Researcher: The target is arsenate reductase from Francisellaceae: MIKVFGINNCTSVRNTLKFFEEKDKKVEYVNLRQEKPTWQEMQKIKQIGHFETIDLFNSNGKLFAEMGLKDRFDSLSEEEAFKLLVTDALLFKRPLVVDGNYARTGWNKKEYEEKWG

The starting binder is a nanobody: QVQLVETGGGLVQPGGSLRLSCTASGFDDNGLGENWVRQAPGKGLEWLSGIGVITGKKYYADSVKGRFTISRDNAKNTLYLQMNSLQPDDTAVYFCAKSNVFNASNPRDVTDLQYWGQGTQVTVSS

This is the structural model for those sequences.
Amino acid sequence: MIKVFGINNCTSVRNTLKFFEEKDKKVEYVNLRQEKPTWQEMQKIKQIGHFETIDLFNSNGKLFAEMGLKDRFDSLSEEEAFKLLVTDALLFKRPLVVDGNYARTGWNKKEYEEKWG
Amino acid sequence: QVQLVETGGGLVQPGGSLRLSCTASGFDDNGLGENWVRQAPGKGLEWLSGIGVITGKKYYADSVKGRFTISRDNAKNTLYLQMNSLQPDDTAVYFCAKSNVFNASNPRDVTDLQYWGQGTQVTVSS
């Protein structure tokens, strides 16, 4: 089953959910404003997607910049970064998509068609 | 806390029409699927209709297709079921239900429905 992490007001998240519904996929949606992954879940997702810790963050976003993370991110441990990430849904790179042993962030129609089309 | 409230049930004569409403409160997530389900006296749950919130694609059970219409008013955050040509065997408690899981390949699958209203009684009788 495909699992999508996001927020409702994000265009990329809406595009992703629309794509999966049009492809008749079974999808679980996790609203990050309501529920955030645990440390163990995030470590598993990082392994599945071969992510660096920074890839899970909306690093081009206003909140990331306002928190000064551009200057200090490299000094954070993985656990310290996770503790920050779960403080606000707006810090997450969205959508985060997990499907078995595959995971990705963001929306790209061509890449989604190649994977699930 | 998410709450779903059905309204619009009541007594109606055979052949009549009724419009059910379902409002959600305490939750700003529209979810992936919104559904109507009924339970007739002494029977199990029967899925009737669903709508994909993102695409608006509508699904109907064969037993109600052509007579019932699901719709949504996004401005009011309200789900509707317009029921026409009602017959005595449509007598049931009607529930709205929502889920953060949507199975577009099998929209009739009620096992993933997480949020349920308390139901509204519809009685079709002379």

Where does it sit?

Modeller: On a target helix bearing Leu17, Lys18 and Glu21, the loop from Asp24 to Lys26, and the strand from Val27 to Val30. Nanobody numbering is sequential along the chain. None of these binders has been made or tested, so structures and outcomes alike are predictions.

Researcher: Take N103D/A104P/D112L, in CDR3. Binder Asn103 rests against target Lys26, Ala104 touches target Asp24, and Asp112 forms a salt bridge with that same lysine. Better, worse or a tie?

Modeller: Better, as predicted, so this variant becomes the baseline, the best design so far, on which further swaps are made. Binder Pro104 touches target Glu21, Asp24 and Lys25, while Asp103 and Leu112 lie against target Lys26. Proline's broader contact may help, though no swap is isolated.

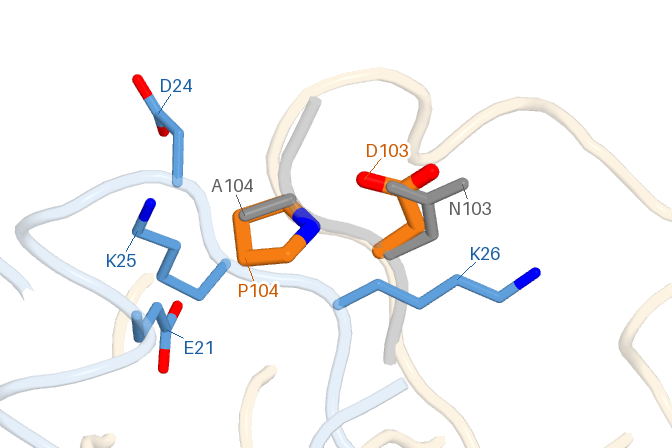
A104P and N103D beside target Glu21, Asp24, Lys25 and Lys26, with old side chains gray, new ones orange and target residues blue. Here and below, any dashes link polar atoms that lie close in one sampled model; the description keeps to bonds found in a majority of the models.

Researcher: In D28K/L32W/D103Q, binder Asp28 starts out hydrogen-bonded to target Gln34, Leu32 nestles against target Leu17, Val27 and Tyr29, and Asp103 touches target Lys26. If built, would this beat the baseline?

Modeller: Probably not; it is predicted to fall far short. Binder Lys28 loses the hydrogen bonds and Trp32 only grazes target Gln34, although Gln103 gains loop contacts. Leaving leucine's hydrophobic patch uncovered is a plausible cost.

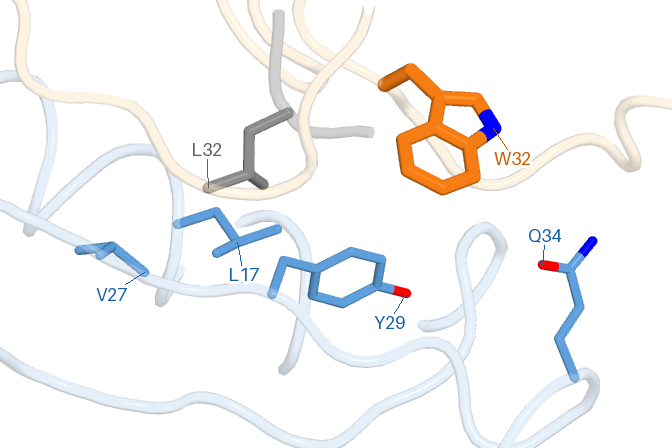
L32W with target Leu17, Val27, Tyr29 and Gln34.

Researcher: N30Q/T55K/F102Q spans all three CDRs. Binder Asn30 hydrogen-bonds to target Gln34, and Thr55 touches target Lys18 and hydrogen-bonds to Glu21. Binder Phe102 touches that glutamate and pairs backbones with target Val27. What is the expected effect?

Modeller: It is expected to diminish binding greatly. The variant has no reliable placement on the target, so contacts cannot explain why.

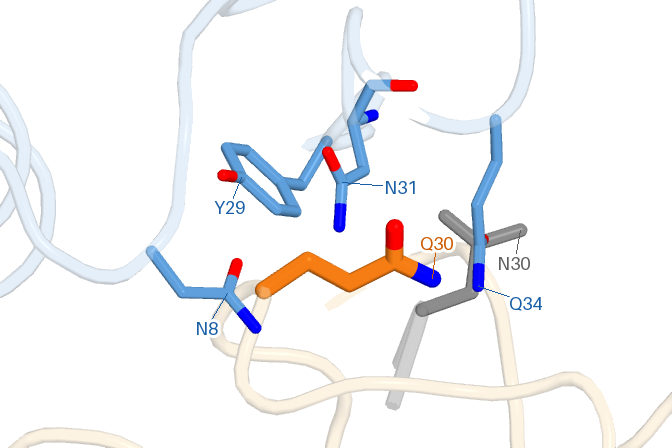
N30Q, laid onto the earlier design's pose, with target Asn8, Tyr29, Asn31 and Gln34.

Researcher: Y59L/N100D replaces binder Tyr59, hydrogen-bonded to target Glu21, and Asn100, which pairs backbones with target Tyr29. Improvement or regression?

Modeller: A large predicted regression. Binder Asp100 keeps the backbone bond, but Leu59 makes no lasting contact. Losing the tyrosine hydroxyl and putting a negative charge near target Glu28 could both hurt.

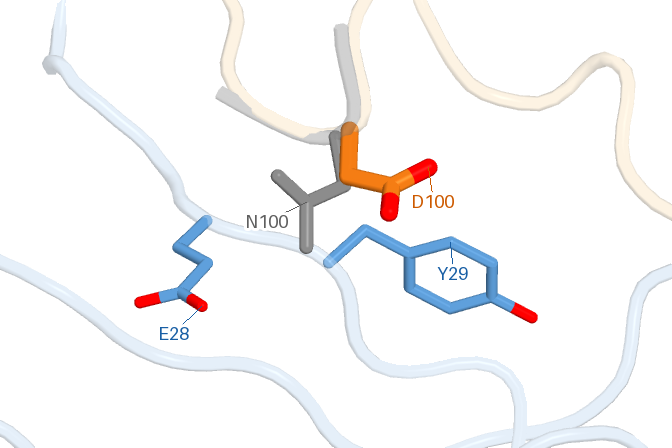
N100D with target Glu28 and Tyr29.

Researcher: N100R/V101I changes that same asparagine and binder Val101, which lies against target Lys26 and Glu28. How would you tag it: better, worse or tie?

Modeller: Better in the prediction, and it becomes the baseline. Binder Arg100 keeps the backbone bond and adds salt bridges to target Glu28 and Glu35, while the longer Ile101 also reaches target Met1. Charge matching and fuller packing may both contribute.

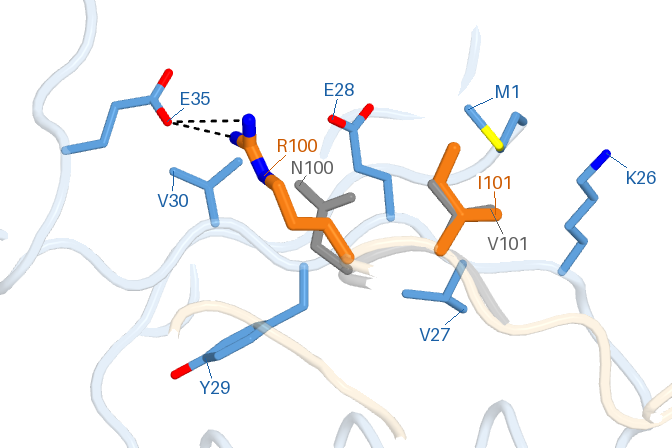
N100R and V101I with target Met1, Lys26, Glu28, Tyr29 and Glu35.

Researcher: D29Y/G31F/L32G is all CDR1. Binder Asp29 grazes target Asn31 and Gln34, Gly31 grazes target Tyr29, and Leu32 covers the hydrophobic patch. Would this variant outdo the baseline?

Modeller: Probably not; they are predicted to be about even, and the baseline stays. Binder Gly32 loses contact, but Phe31 takes over target Leu17, Val27 and Tyr29, while binder Tyr29 only brushes target Asn8. This suggests a neighbouring position can cover the patch.

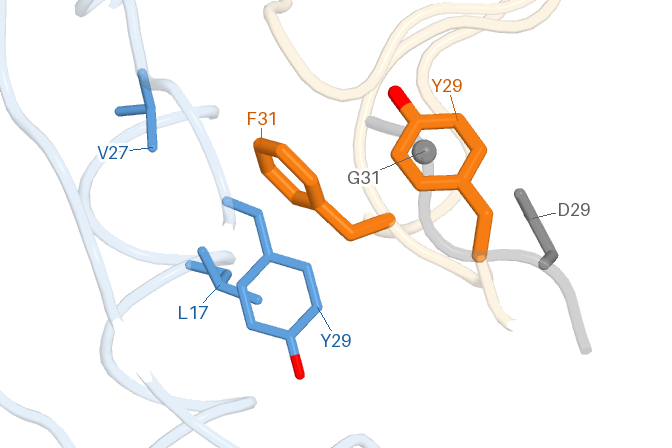
G31F and D29Y with target Leu17, Val27 and Tyr29, the old binder laid onto the new pose.

Researcher: For T55A/I101N, binder Thr55 contacts target Lys18 and Glu21, and Ile101 contacts target Met1, Lys26 and Glu28. Briefly, what should happen to binding?

Modeller: It is expected to drop sharply. No dependable pose emerges, so I can only suspect that losing threonine's hydroxyl or isoleucine's nonpolar surface matters.

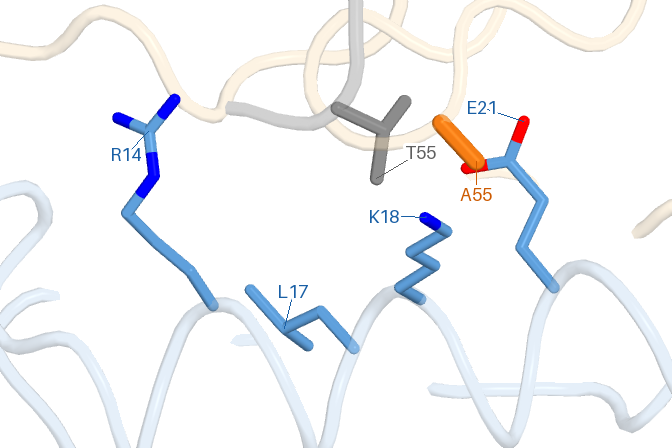
T55A with target Arg14, Leu17, Lys18 and Glu21.

Researcher: D29M/L32S replaces the binder's barely engaged Asp29, and Leu32 on the hydrophobic patch. Is that a step forward or back?

Modeller: A step back in predicted binding. Neither new residue holds a contact. Small, polar serine probably leaves the patch bare, and here there is no binder Phe31 to compensate.

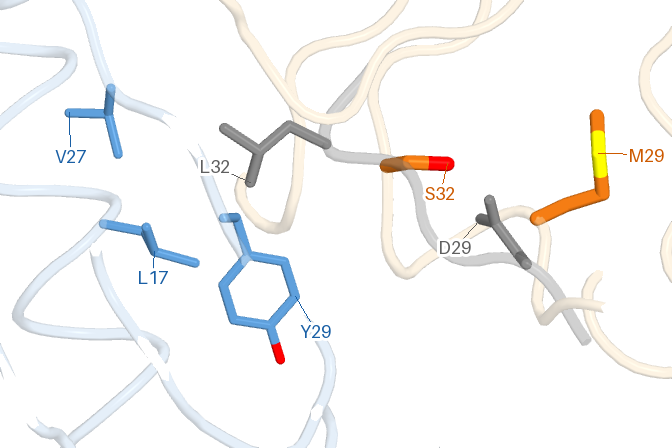
L32S and D29M with target Leu17, Val27 and Tyr29.

Researcher: T55Y/I101Y puts tyrosines in place of binder Thr55, on the target helix, and Ile101, against target Met1, Lys26 and Glu28. Better, worse or tied?

Modeller: Far worse, by prediction. The rings may be too bulky for these spots, but without a trustworthy pose that is conjecture.

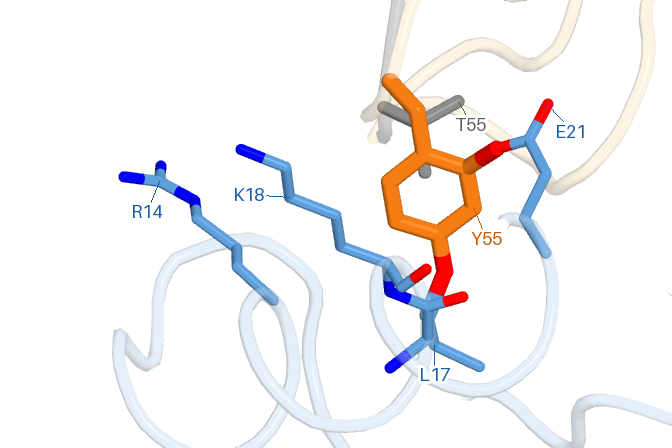
T55Y with target Arg14, Leu17, Lys18 and Glu21.

Researcher: T55I/P107V changes binder Thr55, with its hydrogen bond to target Glu21, and Pro107, which has no stable contact. Would it bind more tightly than the baseline?

Modeller: Probably not; it is expected to fall short. Binder Ile55 touches target Lys18, Glu21 and Glu22, and the CDR2 backbone now bonds to Glu21. However, binder Tyr59 loses that glutamate and Ile54 loses target Arg14. This rearrangement may be costly, or removing proline may loosen CDR3.

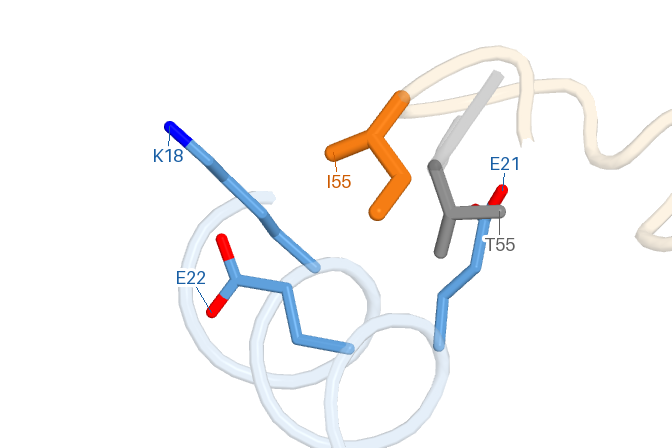
T55I with target Lys18, Glu21 and Glu22, the old binder laid onto the new pose.

Researcher: Consider R100K/P104E/S105K. Binder Arg100 bridges to target Glu28 and Glu35, Pro104 touches target Glu21, Asp24 and Lys25, and Ser105 skims that aspartate. What effect do you expect?

Modeller: Much weaker predicted binding, with no credible pose to inspect. Binder Glu104 might be repelled by the target's nearby acidic residues, but the three swaps cannot be separated.

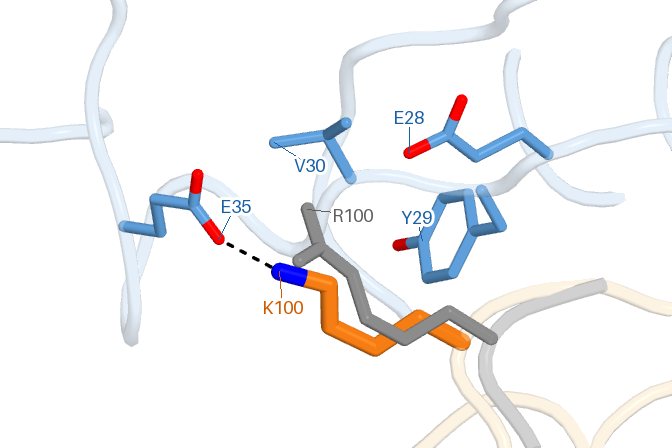
R100K with target Glu28, Tyr29, Val30 and Glu35.

Researcher: R100N/P104A restores two starting residues, replacing the binder's salt-bridging arginine and its proline against the target loop. Improvement or regression?

Modeller: A predicted regression. Binder Asn100 keeps the backbone bond but has neither salt bridge, and Ala104 misses target Lys25. That supports the value of arginine and proline together, without apportioning it.

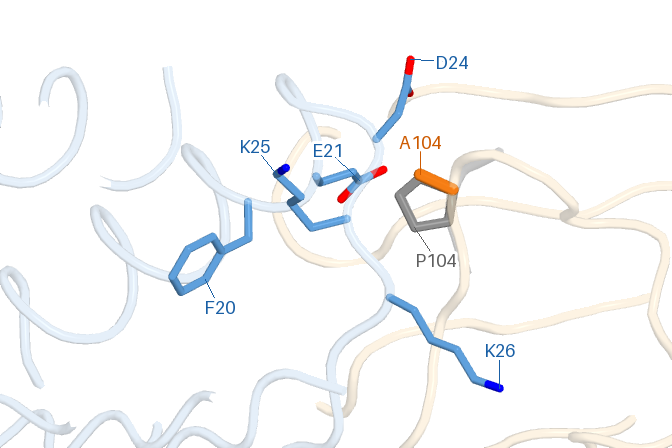
P104A with target Phe20, Glu21, Asp24, Lys25 and Lys26.

Researcher: In I54D/I101Y, binder Ile54 begins against target Arg14 and Leu17, and Ile101 against target Met1, Lys26 and Glu28. Which tag fits: better, worse or tie?

Modeller: Worse, by a large computed margin, and the placement is uncertain. Burying a charge against target Leu17 could be costly, and tyrosine at binder position 101 again accompanies a steep decline.

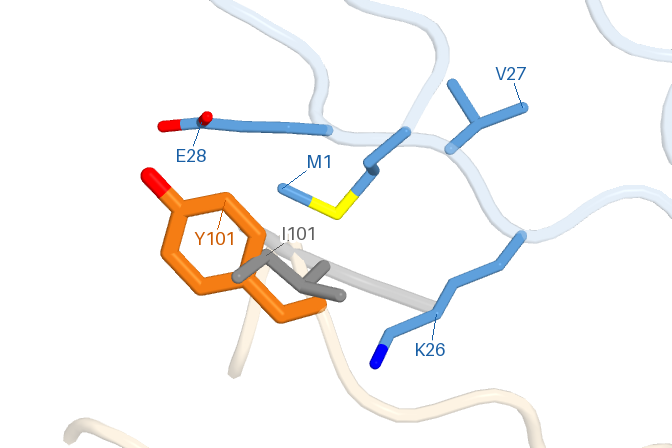
I101Y, laid onto the earlier design's pose, with target Met1, Lys26, Val27 and Glu28.

Researcher: T55K/F102W changes two binder residues touching target Glu21, with Phe102 also bonded to the target strand. Assuming it were built, would it beat the baseline?

Modeller: Probably not; modelled binding falls far short. Binder Lys55 gains a salt bridge to target Glu22 but sits near the positive Lys18. Binder Trp102 keeps only the backbone bond, and Tyr59 loses its hydrogen bond. Repulsion and disturbed packing may outweigh the new bridge.

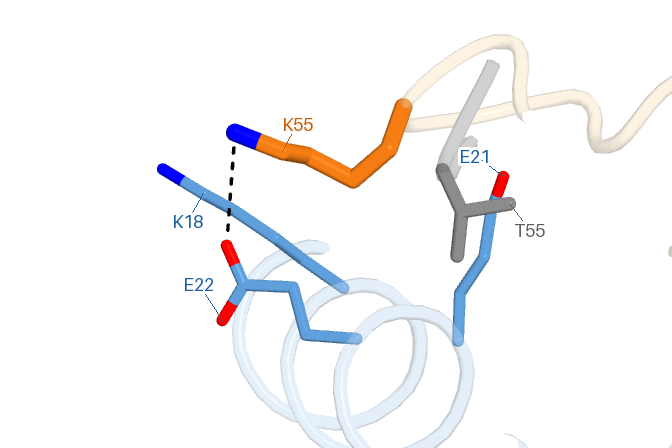
T55K with target Lys18, Glu21 and Glu22, the old binder laid onto the new pose.

Researcher: For D28E/T55R/Y59F, binder Asp28 currently just brushes target Gln34, while Thr55 and Tyr59 both hydrogen-bond to target Glu21. What is the expected effect on binding?

Modeller: It is expected to diminish greatly. Binder Glu28 gains hydrogen bonds to target Asn8 and Asn31 and a salt bridge to Arg33. Binder Arg55 touches target Glu21 and Glu22, but Phe59, lacking the hydroxyl, loses contact. Disruption along the helix may cost more than CDR1 gains.

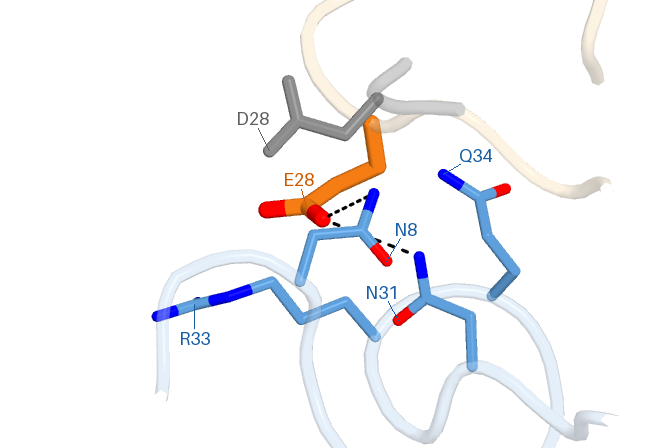
D28E with target Asn8, Asn31, Arg33 and Gln34, the old binder laid onto the new pose.

Researcher: T55S/P104L alters binder Thr55, on target Lys18 and Glu21, and Pro104, on target Glu21, Asp24 and Lys25. Does binding improve or regress?

Modeller: It is predicted to regress badly, with no well-defined pose. Serine lacks threonine's methyl group and leucine lacks proline's rigidity, but whether either matters here is uncertain.

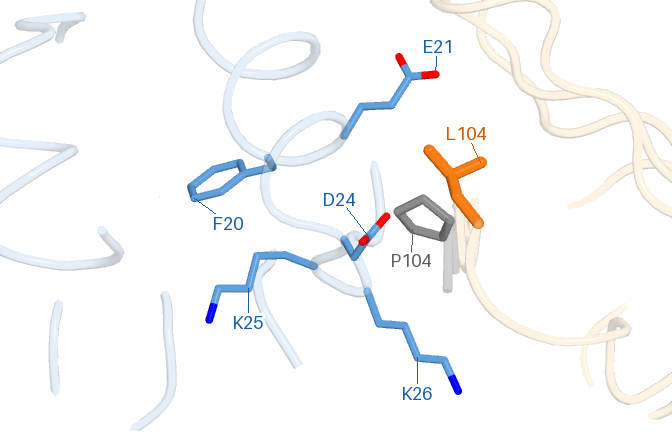
P104L with target Phe20, Glu21, Asp24, Lys25 and Lys26.

Researcher: In G52H/T55I, binder Gly52 has no persistent contact, and Thr55 sits on target Lys18 and Glu21. Better, worse or a tie?

Modeller: Predicted better, so it becomes the baseline. Binder His52 and Ile55 both reach target Leu17, and Ile55 still touches target Lys18 and Glu21. Binder Lys57 gains a salt bridge to that glutamate, though Phe102 loses touch with it. Fuller coverage of the leucine probably helps. Since T55I fares worse alongside P107V, the accompanying swap seems to matter.

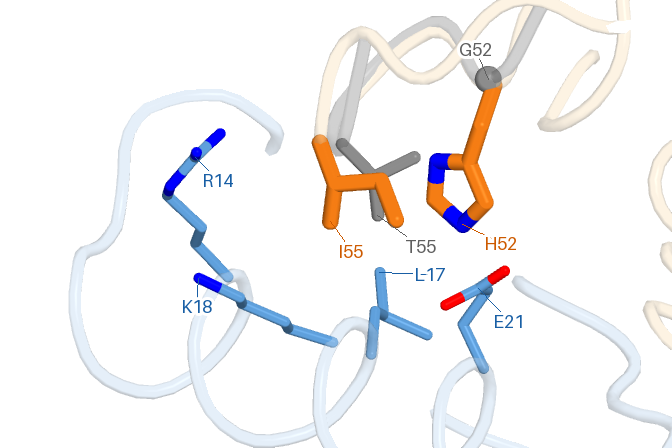
G52H and T55I with target Arg14, Leu17, Lys18 and Glu21.

Researcher: Which design is best overall?

Modeller: That one, carrying G52H/T55I/N100R/V101I/N103D/A104P/D112L, with far better predicted binding than the start and a confidently modelled interface: QVQLVETGGGLVQPGGSLRLSCTASGFDDNGLGENWVRQAPGKGLEWLSGIHVIIGKKYYADSVKGRFTISRDNAKNTLYLQMNSLQPDDTAVYFCAKSRIFDPSNPRDVTLLQYWGQGTQVTVSS

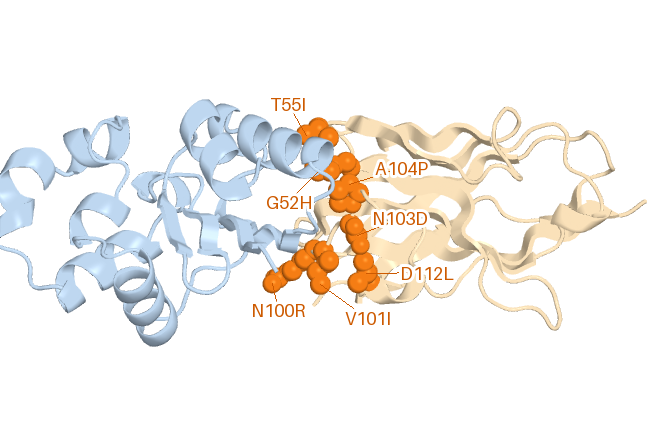
The whole final complex, target pale blue and binder pale orange, with side chains that differ from the start as orange spheres.

Researcher: What does this target want from a binder?

Modeller: The predictions favor hydrophobic cover around target Leu17 and Tyr29, supplied by binder Leu32, Ile54 and Ile55, with His52 alongside. They also favor polar partners for target Glu21, namely binder Tyr59's hydroxyl and Lys57's positive charge.

In CDR3, binder positions 100 and 102 pair backbones with the target strand. The favored side chains are arginine at 100 for the target's glutamates, isoleucine at 101 for nonpolar packing, the original phenylalanine at 102, and proline at 104 against the target loop.

Because the swaps come in groups, the cautions are inferences: avoid baring the hydrophobic patch, acidic residues at binder positions 54, 100 or 104, positive charge at 55, tyrosine at 101, and losing the hydroxyl at 59.